Target, antibiotic biosynthesis monooxygenase from Desulfovibrionaceae: METICVHVLFEARPGFGDRLAKVLLRLQDNSRKDSGCLQYDMHRLPDDPDQFMLYERWESQELLDAHLGAEHLAGVQKEMADVLVDKPLITIWNPLKGE

Starting antibody Fv, with heavy (H:) and light (L:) chains each numbered sequentially: VH: QVQLVQSGAEVKKPGSSVKVSCKASGGSISNFAISWVRQAPGQGLEWMGWIIPKYDLENYAQKFQGRVIITADESSNTAYMELNSLKSEDTAVYYCAKADYKLIIEAPIVLFDPFDIWGQGTMVTVSS VL: DIVLTQTPLSLPVSLGDQASISCRSSQSNRNSILKNNLHWYLQKPGQSPKLLIYKVSNRASGVPDRFSGSGSGTDFTLKISRVEAEDLGVYFCSQYDYNDAITFGAGTKLELK

Predicted complex (target, then binder):
């Protein structure tokens, strides 16, 4: 099994940062319960309260795929769409392994 | 295996509407997405829109926004595409096609697999 | 919106030839989970399209290994190592992208000389 890392950048519409934060914290709480979740941590940019970063670690690609397809409330997606300026940037990384 | 069977050919006058059906068997339309794709005679494929019946989500190609309505009836396991204000340029074969999908938890993004099952097509002819 | 540009639009061949079809996307997707969502379909005369290659290089079930896909970013290629009669028809590339839209290339007709 190889640990899979995920990095997500979110940008709220101007002044919607606090609304987005509430949605992201619910997403964090729910996602940490998903099988294979090793880390799921939300961060807020100190210089711009409308910008956020999520860092995730998963036990395997298979468990990440199950998380991506998990049935969370459809309302979470709609709430995000209402407050985001655009779709988040999601990138997947491998850990840089030592010898 | 899922199969998609579409309603029969139709001849329509300009200005009217058409509603094409797409009935699924071998699986519930609640479990996948349905897209509508058309092909004018001698032309390529043109995506019109998709529906995800389970979550009542839909999206339309910009060209068809306001003229096309895509719906689903889970009790009859059937999807529908209605195209309004028909013009002669709308003469085409209309296909429904299935794609599996995942909702992306971290974003309002739907991740579609390719279209793995297609209906047989429905010819719609628009002429005066 | 993404525009997919296929070349050539017509590709006359003899049976046994190698064939190569290009699909170029008007923009690259920076989002990792949406990268390389480029697919190839074959449509034979009078038939519905059929999935051939998905996610750039993966053959669909039942597709012979003489078909291969490659590419990344904005440039994608479908190759047929030895064309057989059953391979004749129109090839379409397709991409799903950021606008929740699906786009097809204009098609490449693979036909006998």
């Amino acid at each position: 099994m190889e640990t899979i890392c995920v990095h997500v950048l979110f940008e709220a519409r101007p002044g919607f940062g606090d609304r987005l934060a509430k949605v992201l914290l619910r997403l964090q709480d729910n996602s940490r319960k998903d099988s294979g979740c090793l880390q799921y941590d939300m961060h807020r940019l100190p210089d711009d309260p409308d910008q956020f970063m999520l860092y995730e670690r998963w036990e395997s690609q298979e468990l990440l795929d199950a998380h991506l397809g998990a049935e969370h409330l459809a309302g979470v997606q709609k709430e995000m769409a209402d407050v985001l300026v655009d779709k988040p940037l999601i990138t997947i990384w491998n850990p840089l392994k030592g010898e | 295996q899922v199969q998609l069977v579409q309603s029969g050919a139709e001849v329509k006058k300009p200005g009217s509407s058409v509603k094409v059906s797409c009935k699924a068997s071998g699986g519930s339309i609640s479990n996948f997405a349905i897209s509508w794709v058309r092909q004018a005679p001698g032309q390529g494929l043109e995506w019109m829109g998709w529906i995800i019946p389970k979550y009542d989500l839909e999206n339309y190609a910009q060209k068809f926004q306001g003229r096309v309505i895509i719906t689903a009836d889970e009790s009859s396991n059937t999807a529908y595409m209605e195209l309004n204000s028909l013009k002669s340029e709308d003469t085409a074969v209309y296909y429904c096609a299935k794609a599996d999908y995942k909702l992306i938890i971290e974003a309002p993004i739907v991740l579609f697999d390719p279209f793995d099952i297609w209906g047989q097509g429905t010819m719609v002819t628009v002429s005066s | 919106d993404i525009v997919l540009t296929q070349t050539p639009l017509s590709l006359p061949v003899s049976l046994g030839d190698q064939a190569s079809i290009s699909c170029r996307s008007s923009q690259s997707n920076r989002n990792s989970i949406l990268k390389n969502n480029l697919h190839w379909y074959l449509q034979k005369p009078g038939q519905s399209p059929k999935l051939l290659i998905y996610k750039v290089s993966n053959r669909a079930s039942g597709v012979p290994d003489r078909f291969s896909g490659s590419g990344s970013g904005t440039d994608f290629t479908l190759k047929i190592s030895r064309v057989e009669a059953e391979d004749l028809g129109v090839y379409f590339c397709s991409q799903y992208d950021y606008n929740d839209a699906i786009t097809f290339g204009a098609g490449t007709k693979l036909e006998l000389k």

All structures and outcomes below are computed predictions, and real binding may differ.

Trial 1 changed H:proline 108 to serine and L:aspartate 100 to tyrosine. In CDR-H3, H:Pro108 had rested against Met80, Ala81, Leu84 and Pro88 (unprefixed residues are the target's), while L:Asp100 in CDR-L3 had formed a salt bridge with Lys87. With these changes, contact with the target was expected to weaken, and the starting design remained the incumbent. The variant could not be placed reliably; losing a nonpolar ring, a charge pair or both may have been responsible.

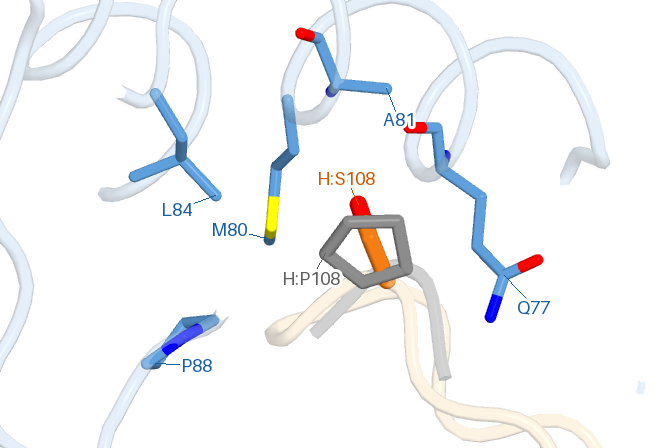
H:Proline 108 to serine, overlaid on the earlier pose near Met80, Ala81, Leu84 and Pro88, with the old side chain gray, the new one orange and target residues blue. Each close-up shows one of several predicted models, with close polar atoms joined by dashes; the text goes by what most predictions agree on, which may be fewer bonds.

Trial 2 changed H:isoleucine 105 and H:isoleucine 109, both in CDR-H3, to aspartate. The first had contacted Leu27, His67 and Leu68, and the second Lys87. Affinity was estimated to be lower than the incumbent's. No dependable pose emerged, but burying a carboxylate among leucines would plausibly cost more than any attraction to Lys87 could repay.

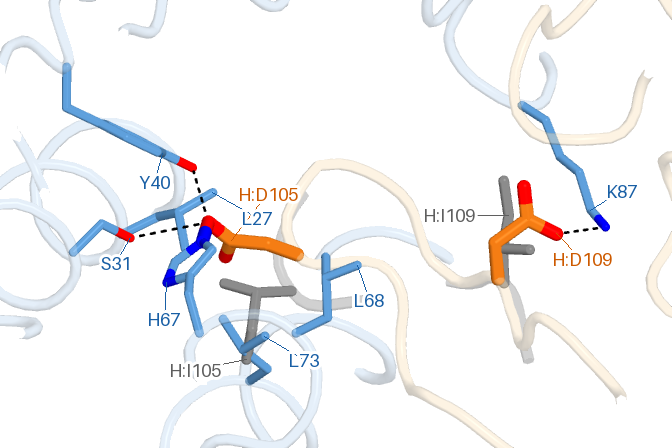
H:Isoleucines 105 and 109 to aspartate, with Leu27, His67, Leu68 and Lys87.

Trial 3 changed H:lysine 54 to asparagine, H:isoleucine 105 to tyrosine, H:glutamate 106 to valine and H:isoleucine 109 to asparagine. Beyond the isoleucine contacts above, H:Lys54 in CDR-H2 had paired with Glu71, and H:Glu106 had hydrogen-bonded to His67 while touching Val8 and the like-charged Glu56. Predicted binding was weaker. The geometry was uncertain, but any relief of repulsion from Glu56 apparently failed to offset the other losses.

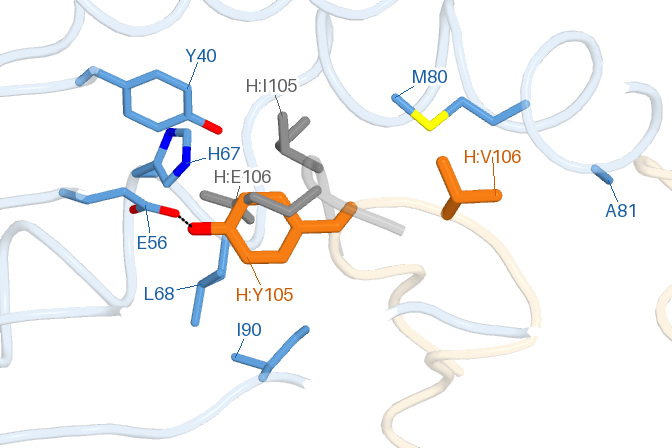
H:Isoleucine 105 to tyrosine and H:glutamate 106 to valine, with Tyr40, Glu56, His67 and Leu68.

Trial 4 changed H:proline 108 to glutamate, L:isoleucine 33 to valine, L:tyrosine 98 to methionine and L:aspartate 100 to tyrosine. L:Ile33 in CDR-L1 had lain against Ile90 and Ile92, and L:Tyr98 had hydrogen-bonded to the backbone of Lys87, the partner of L:Asp100. The variant was flagged as probably looser than the incumbent. Its placement was unresolved, though it removed both polar links to Lys87 and put a charge in the proline's nonpolar site.

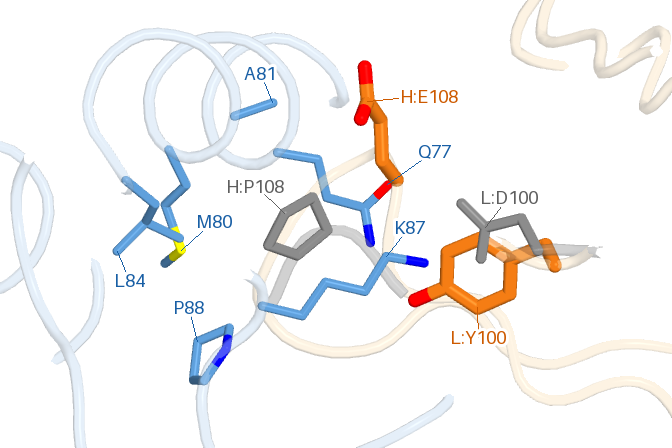
H:Proline 108 to glutamate and L:aspartate 100 to tyrosine, overlaid on the earlier pose near Met80, Leu84, Lys87 and Pro88.

Trial 5 changed H:tyrosine 55 to leucine, H:isoleucine 104 to valine, L:serine 32 to aspartate and L:isoleucine 33 to phenylalanine. H:Tyr55 had touched Ala74, H:Ile104 had contacted Leu68 and Gln77, and L:Ser32, next to L:Ile33, had hydrogen-bonded to the backbone of Ile90 and Ile92. The predicted consequence was roughly preserved binding, and the incumbent stayed. L:Asp32 kept those bonds and L:Phe33 additionally reached Val6 and Leu68, but H:Leu55 and H:Val104 only grazed the target. Gains and losses may have cancelled.

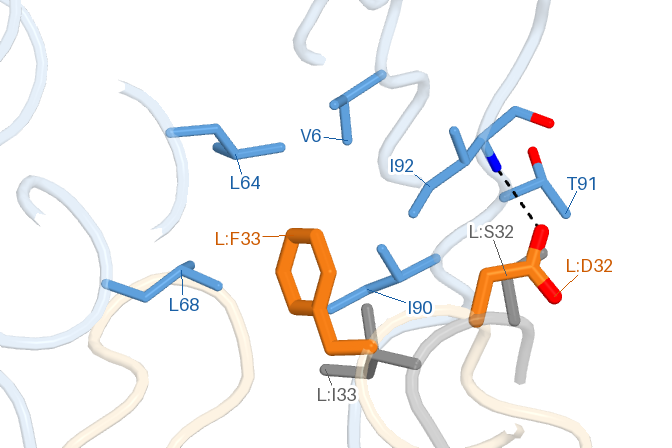
L:Serine 32 to aspartate and L:isoleucine 33 to phenylalanine, with Val6, Leu68, Ile90 and Ile92.

Trial 6 changed H:lysine 102 to arginine, H:proline 114 to glycine, L:serine 32 to threonine and L:valine 56 to alanine. Apart from L:Ser32 on the Ile90 strand, only H:Lys102 had reached the target, brushing Asp65 and Leu68. Contact was expected to persist about unchanged, and nothing was carried forward. The pose was uncertain, although both changes at the interface conserved the original chemistry.

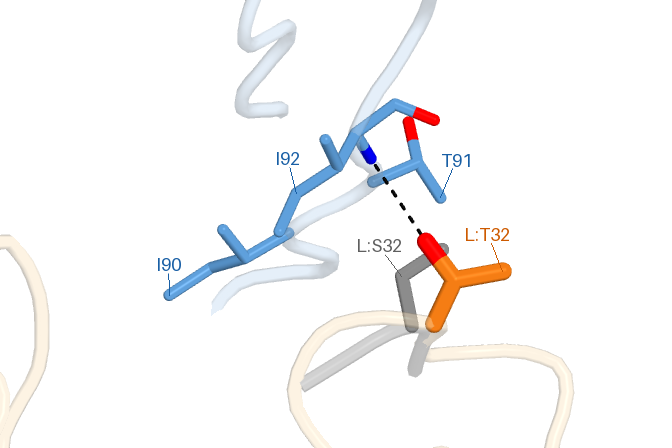
L:Serine 32 to threonine, with Ile90, Thr91 and Ile92.

Trial 7 changed H:alanine 107 to glycine and H:isoleucine 109 to leucine. H:Ala107 had touched Pro88 and hydrogen-bonded through its backbone to Gln77, and H:Ile109 had leaned on Lys87. Affinity was estimated to be higher, and the variant became the incumbent. Both new residues made only faint contacts, which did not explain the gain. Glycine may have let the loop settle differently.

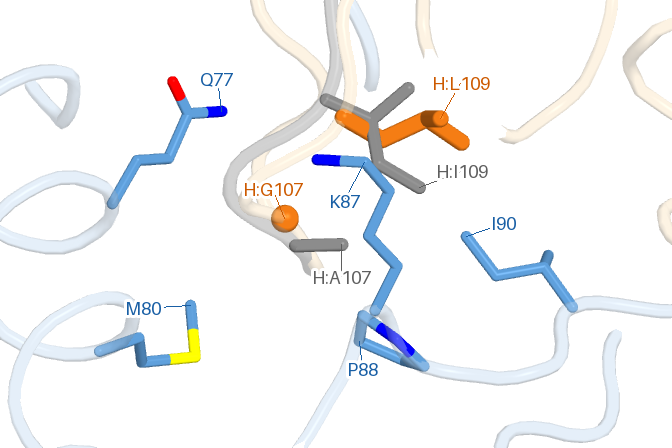
H:Alanine 107 to glycine and H:isoleucine 109 to leucine, with Gln77, Met80, Lys87 and Pro88.

Trial 8 changed H:leucine 103 to phenylalanine, H:isoleucine 105 to alanine and H:proline 108 to valine. H:Leu103 had skimmed Leu68, Gly69, Ala74 and Gln77; H:Ile105 had nestled among Leu27, His67, Ala70 and Leu73; and H:Pro108 had contacted Ala81 and Lys87. Modelled binding was weaker. No reliable structure resulted, but alanine would leave much of the isoleucine's site empty, and valine lacks proline's backbone constraint.

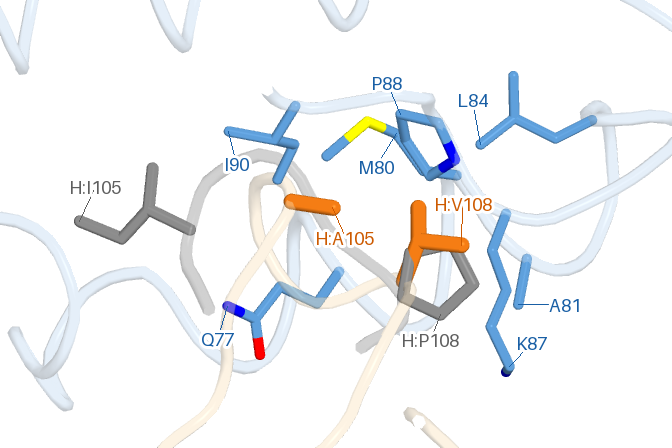
H:Isoleucine 105 to alanine and H:proline 108 to valine, overlaid on the earlier pose near Met80, Ala81 and Lys87.

Trial 9 changed H:lysine 54 to glutamate and H:glycine 107 to aspartate. The lysine had paired with Glu71, and the glycine had sat loosely beside Gln77, Met80, Leu84 and Pro88. The variant was flagged as probably much looser. Its pose was unsettled; likely penalties were an acid facing Glu71 and another in mostly nonpolar surroundings.

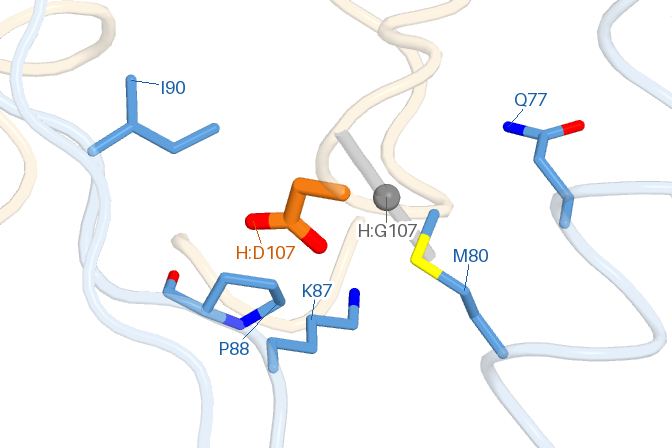
H:Glycine 107 to aspartate, with Gln77, Met80 and Pro88.

Trial 10 changed H:isoleucine 104 to valine and H:leucine 109 to aspartate. H:Ile104 had covered Leu68 and bonded through its backbone to Gln77, while H:Leu109 had brushed Lys87 and Ile90. The predicted consequence was weakened binding. New contacts could not be assigned. Since the valine had appeared in a neutral variant and the aspartate in a weaker one, suspicion fell more on the aspartate.

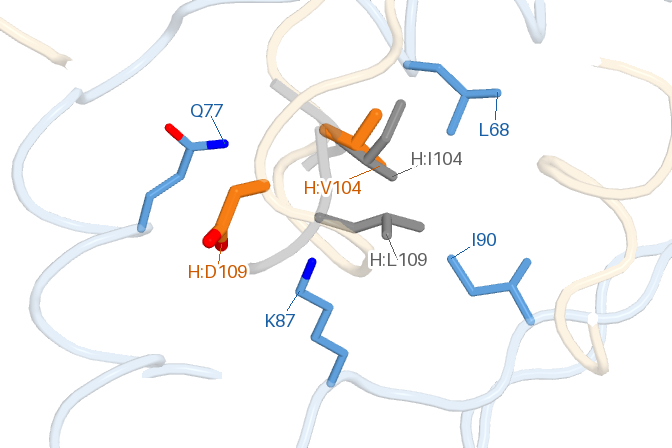
H:Isoleucine 104 to valine and H:leucine 109 to aspartate, with Leu68, Gln77, Lys87 and Ile90.

Trial 11 changed H:leucine 103 to tyrosine and H:glutamate 106 to threonine. The leucine had made only light contacts, whereas the glutamate had hydrogen-bonded to Tyr40 and His67. Contact with the target was expected to weaken sharply. The complex was poorly defined, but threonine was probably too short to reach both partners.

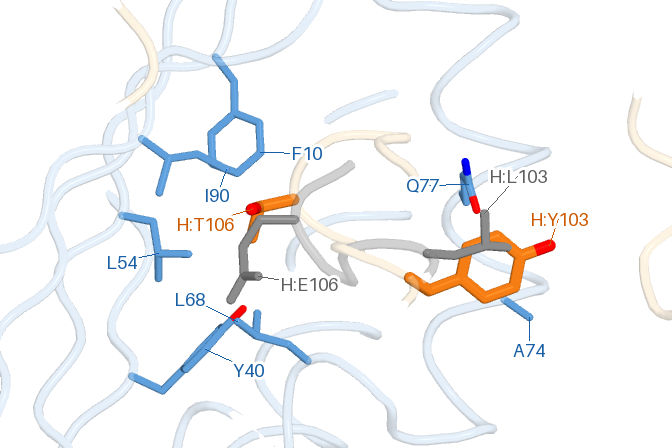
H:Glutamate 106 to threonine and H:leucine 103 to tyrosine, with Tyr40, Leu68, Ala74 and Gln77.

Trial 12 changed H:leucine 103 to glutamine, H:isoleucine 105 to glutamate, H:glutamate 106 to tyrosine and L:isoleucine 33 to valine. The original residues had faced Gln77, Leu27, the Tyr40 and His67 pair, and Ile90 and Ile92, respectively. Affinity was estimated to be far below the incumbent's. No trustworthy pose was obtained. A charge in the nonpolar site and a bulky ring in the polar one were both plausible causes.

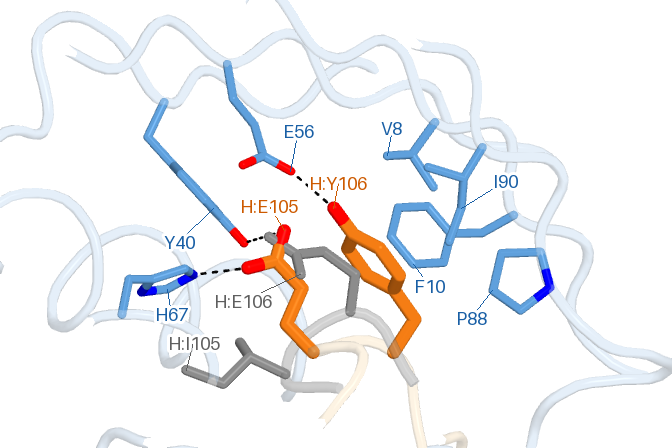
H:Glutamate 106 to tyrosine and H:isoleucine 105 to glutamate, with Val8, Tyr40, Glu56 and His67.

Trial 13 changed H:leucine 103 to tyrosine, L:lysine 35 to arginine, L:tyrosine 98 to glutamate and L:asparagine 99 to aspartate. H:Leu103 had skimmed the surface around Gln77, L:Lys35 had no stable contact, and L:Tyr98 and L:Asn99 had only grazed Lys87. Predicted binding was much stronger, and all four changes entered the incumbent. H:Tyr103 lay against Gln77 and hydrogen-bonded to it through its backbone, L:Glu98 made a backbone hydrogen bond to Lys87, and H:Lys102 closed in on Asp65, although H:Tyr55 lost its contacts. Extra negative charge near Lys87 may have helped, but no change was isolated. The tyrosine's presence here pointed to the loss of H:Glu106 as the likelier problem in trial 11.

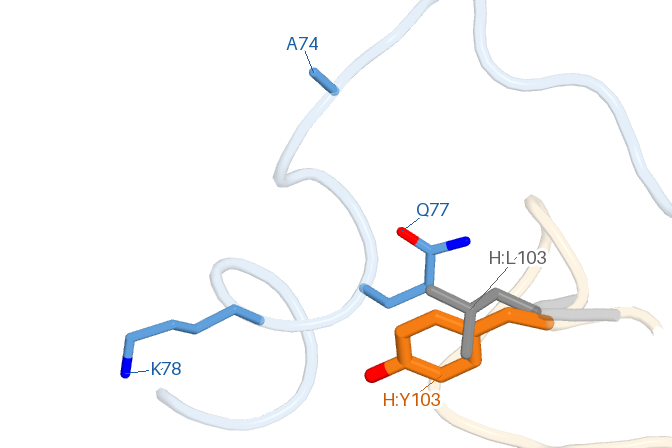
H:Leucine 103 to tyrosine, with Ala74, Gln77 and Lys78.

Trial 14 changed H:lysine 102 to methionine, H:tyrosine 103 to threonine, H:proline 108 to glycine and L:isoleucine 33 to alanine. In order, these had contacted Asp65 and Gly69; Gln77; Gln77 and Ala81; and Leu68, Ile90 and Ile92. The variant was flagged as probably far looser. It could not be positioned with confidence, perhaps because three side chains shrank and the positive charge beside Asp65 disappeared.

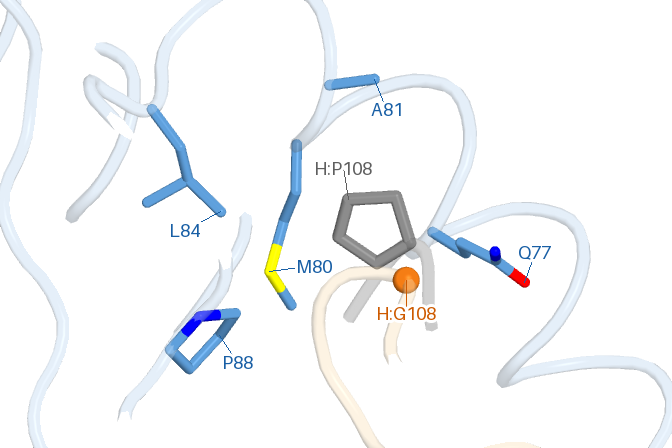
H:Proline 108 to glycine, with Gln77, Met80, Ala81, Leu84 and Pro88.

Trial 15 changed H:lysine 54 to arginine, H:tyrosine 103 to phenylalanine and H:isoleucine 105 to leucine. The lysine had paired with Glu71, the tyrosine had engaged Gln77, and the isoleucine had contacted Leu27, His67 and Ala70, with a main-chain bond to Leu68. The predicted consequence was greatly weakened binding. H:Arg54 lost the salt bridge, H:Phe103 still touched Gln77 but without the hydrogen bond, and H:Leu105 retained only His67. Exact shape thus seemed to matter as well as chemical class.

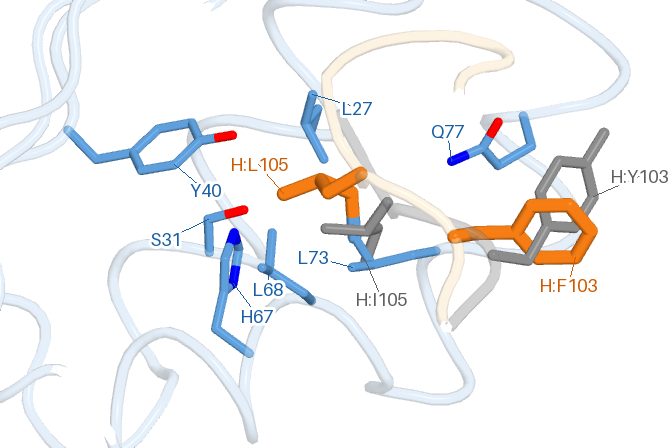
H:Isoleucine 105 to leucine and H:tyrosine 103 to phenylalanine, with Leu27, His67, Leu68 and Gln77.

Trial 16 changed L:asparagine 31 and L:aspartate 100 to leucine. L:Asn31 had touched Leu89 and hydrogen-bonded to the backbone of Ile90, and L:Asp100 had paired with Lys87. Contact was expected to weaken. L:Leu31 still met Leu89 but could not form the side-chain hydrogen bond, and L:Leu100 had no lasting contact. L:Asp99 took over the salt bridge, apparently without compensating fully, while L:Glu98 lost its bond to Lys87.

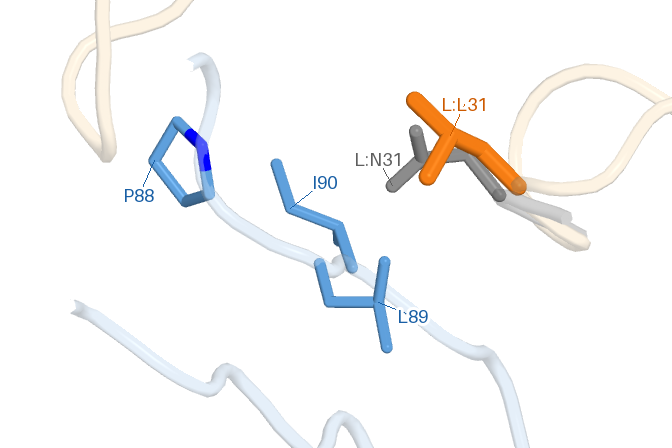
L:Asparagine 31 to leucine, with Pro88, Leu89 and Ile90.

Trial 17 changed H:proline 53 to leucine, H:valine 110 to isoleucine and L:serine 32 to threonine. Only L:Ser32 had engaged the target consistently, touching Thr91 and hydrogen-bonding to the backbone of Ile90 and Ile92. Affinity was estimated to be higher, and the variant became the incumbent. L:Thr32 kept those contacts, L:Ile33 gained a main-chain bond with Ile90, and the new heavy-chain residues made no stable contact. Threonine may have favored strand pairing, but it had also appeared in the neutral trial 6, so indirect heavy-chain effects remained possible.

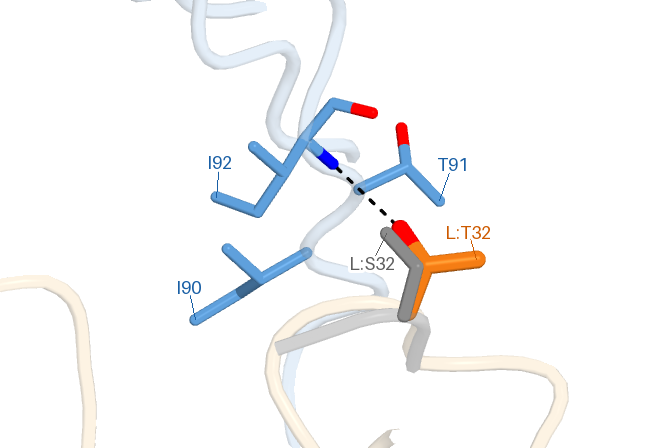
L:Serine 32 to threonine, beside Ile90, Thr91 and Ile92.

The trial 17 variant was the best overall, combining the changes from trials 7, 13 and 17. It was predicted to bind far better than the starting design, with moderate confidence in its interface.

Final design: VH: QVQLVQSGAEVKKPGSSVKVSCKASGGSISNFAISWVRQAPGQGLEWMGWIILKYDLENYAQKFQGRVIITADESSNTAYMELNSLKSEDTAVYYCAKADYKYIIEGPLILFDPFDIWGQGTMVTVSS VL: DIVLTQTPLSLPVSLGDQASISCRSSQSNRNTILRNNLHWYLQKPGQSPKLLIYKVSNRASGVPDRFSGSGSGTDFTLKISRVEAEDLGVYFCSQYDEDDAITFGAGTKLELK

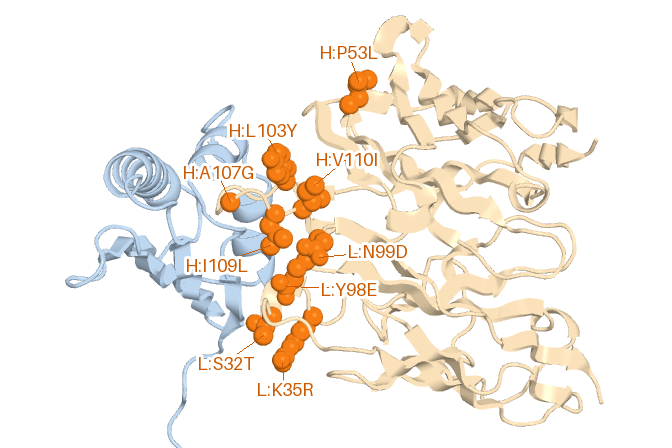
The final complex, with the target pale blue, the binder pale orange and side chains differing from the start as orange spheres.

Although changes were never tested singly, the predictions favored a CDR-H3 with isoleucine at H:105 against Leu27 and His67, glutamate at H:106 bonding to Tyr40 and His67 despite nearby Glu56, and proline at H:108 against Ala81 and Leu84. The best design supported these with tyrosine at H:103 on Gln77, isoleucine at H:104 on Leu68, glycine at H:107 and leucine at H:109. Along the Leu89 to Ile92 strand, the predictions favored asparagine at L:31, a small polar residue at L:32 and a sizeable hydrophobe at L:33. They also favored complementary charges: lysine at H:54 for Glu71, a basic residue at H:102 near Asp65, and acids at L:98 to L:100 around Lys87. They disfavored acids at H:54, H:105 and H:107 to H:109, hydrophobes in place of the polar contacts at L:31 and L:100, and every tested replacement of H:Lys54, H:Ile105, H:Glu106 or H:Pro108.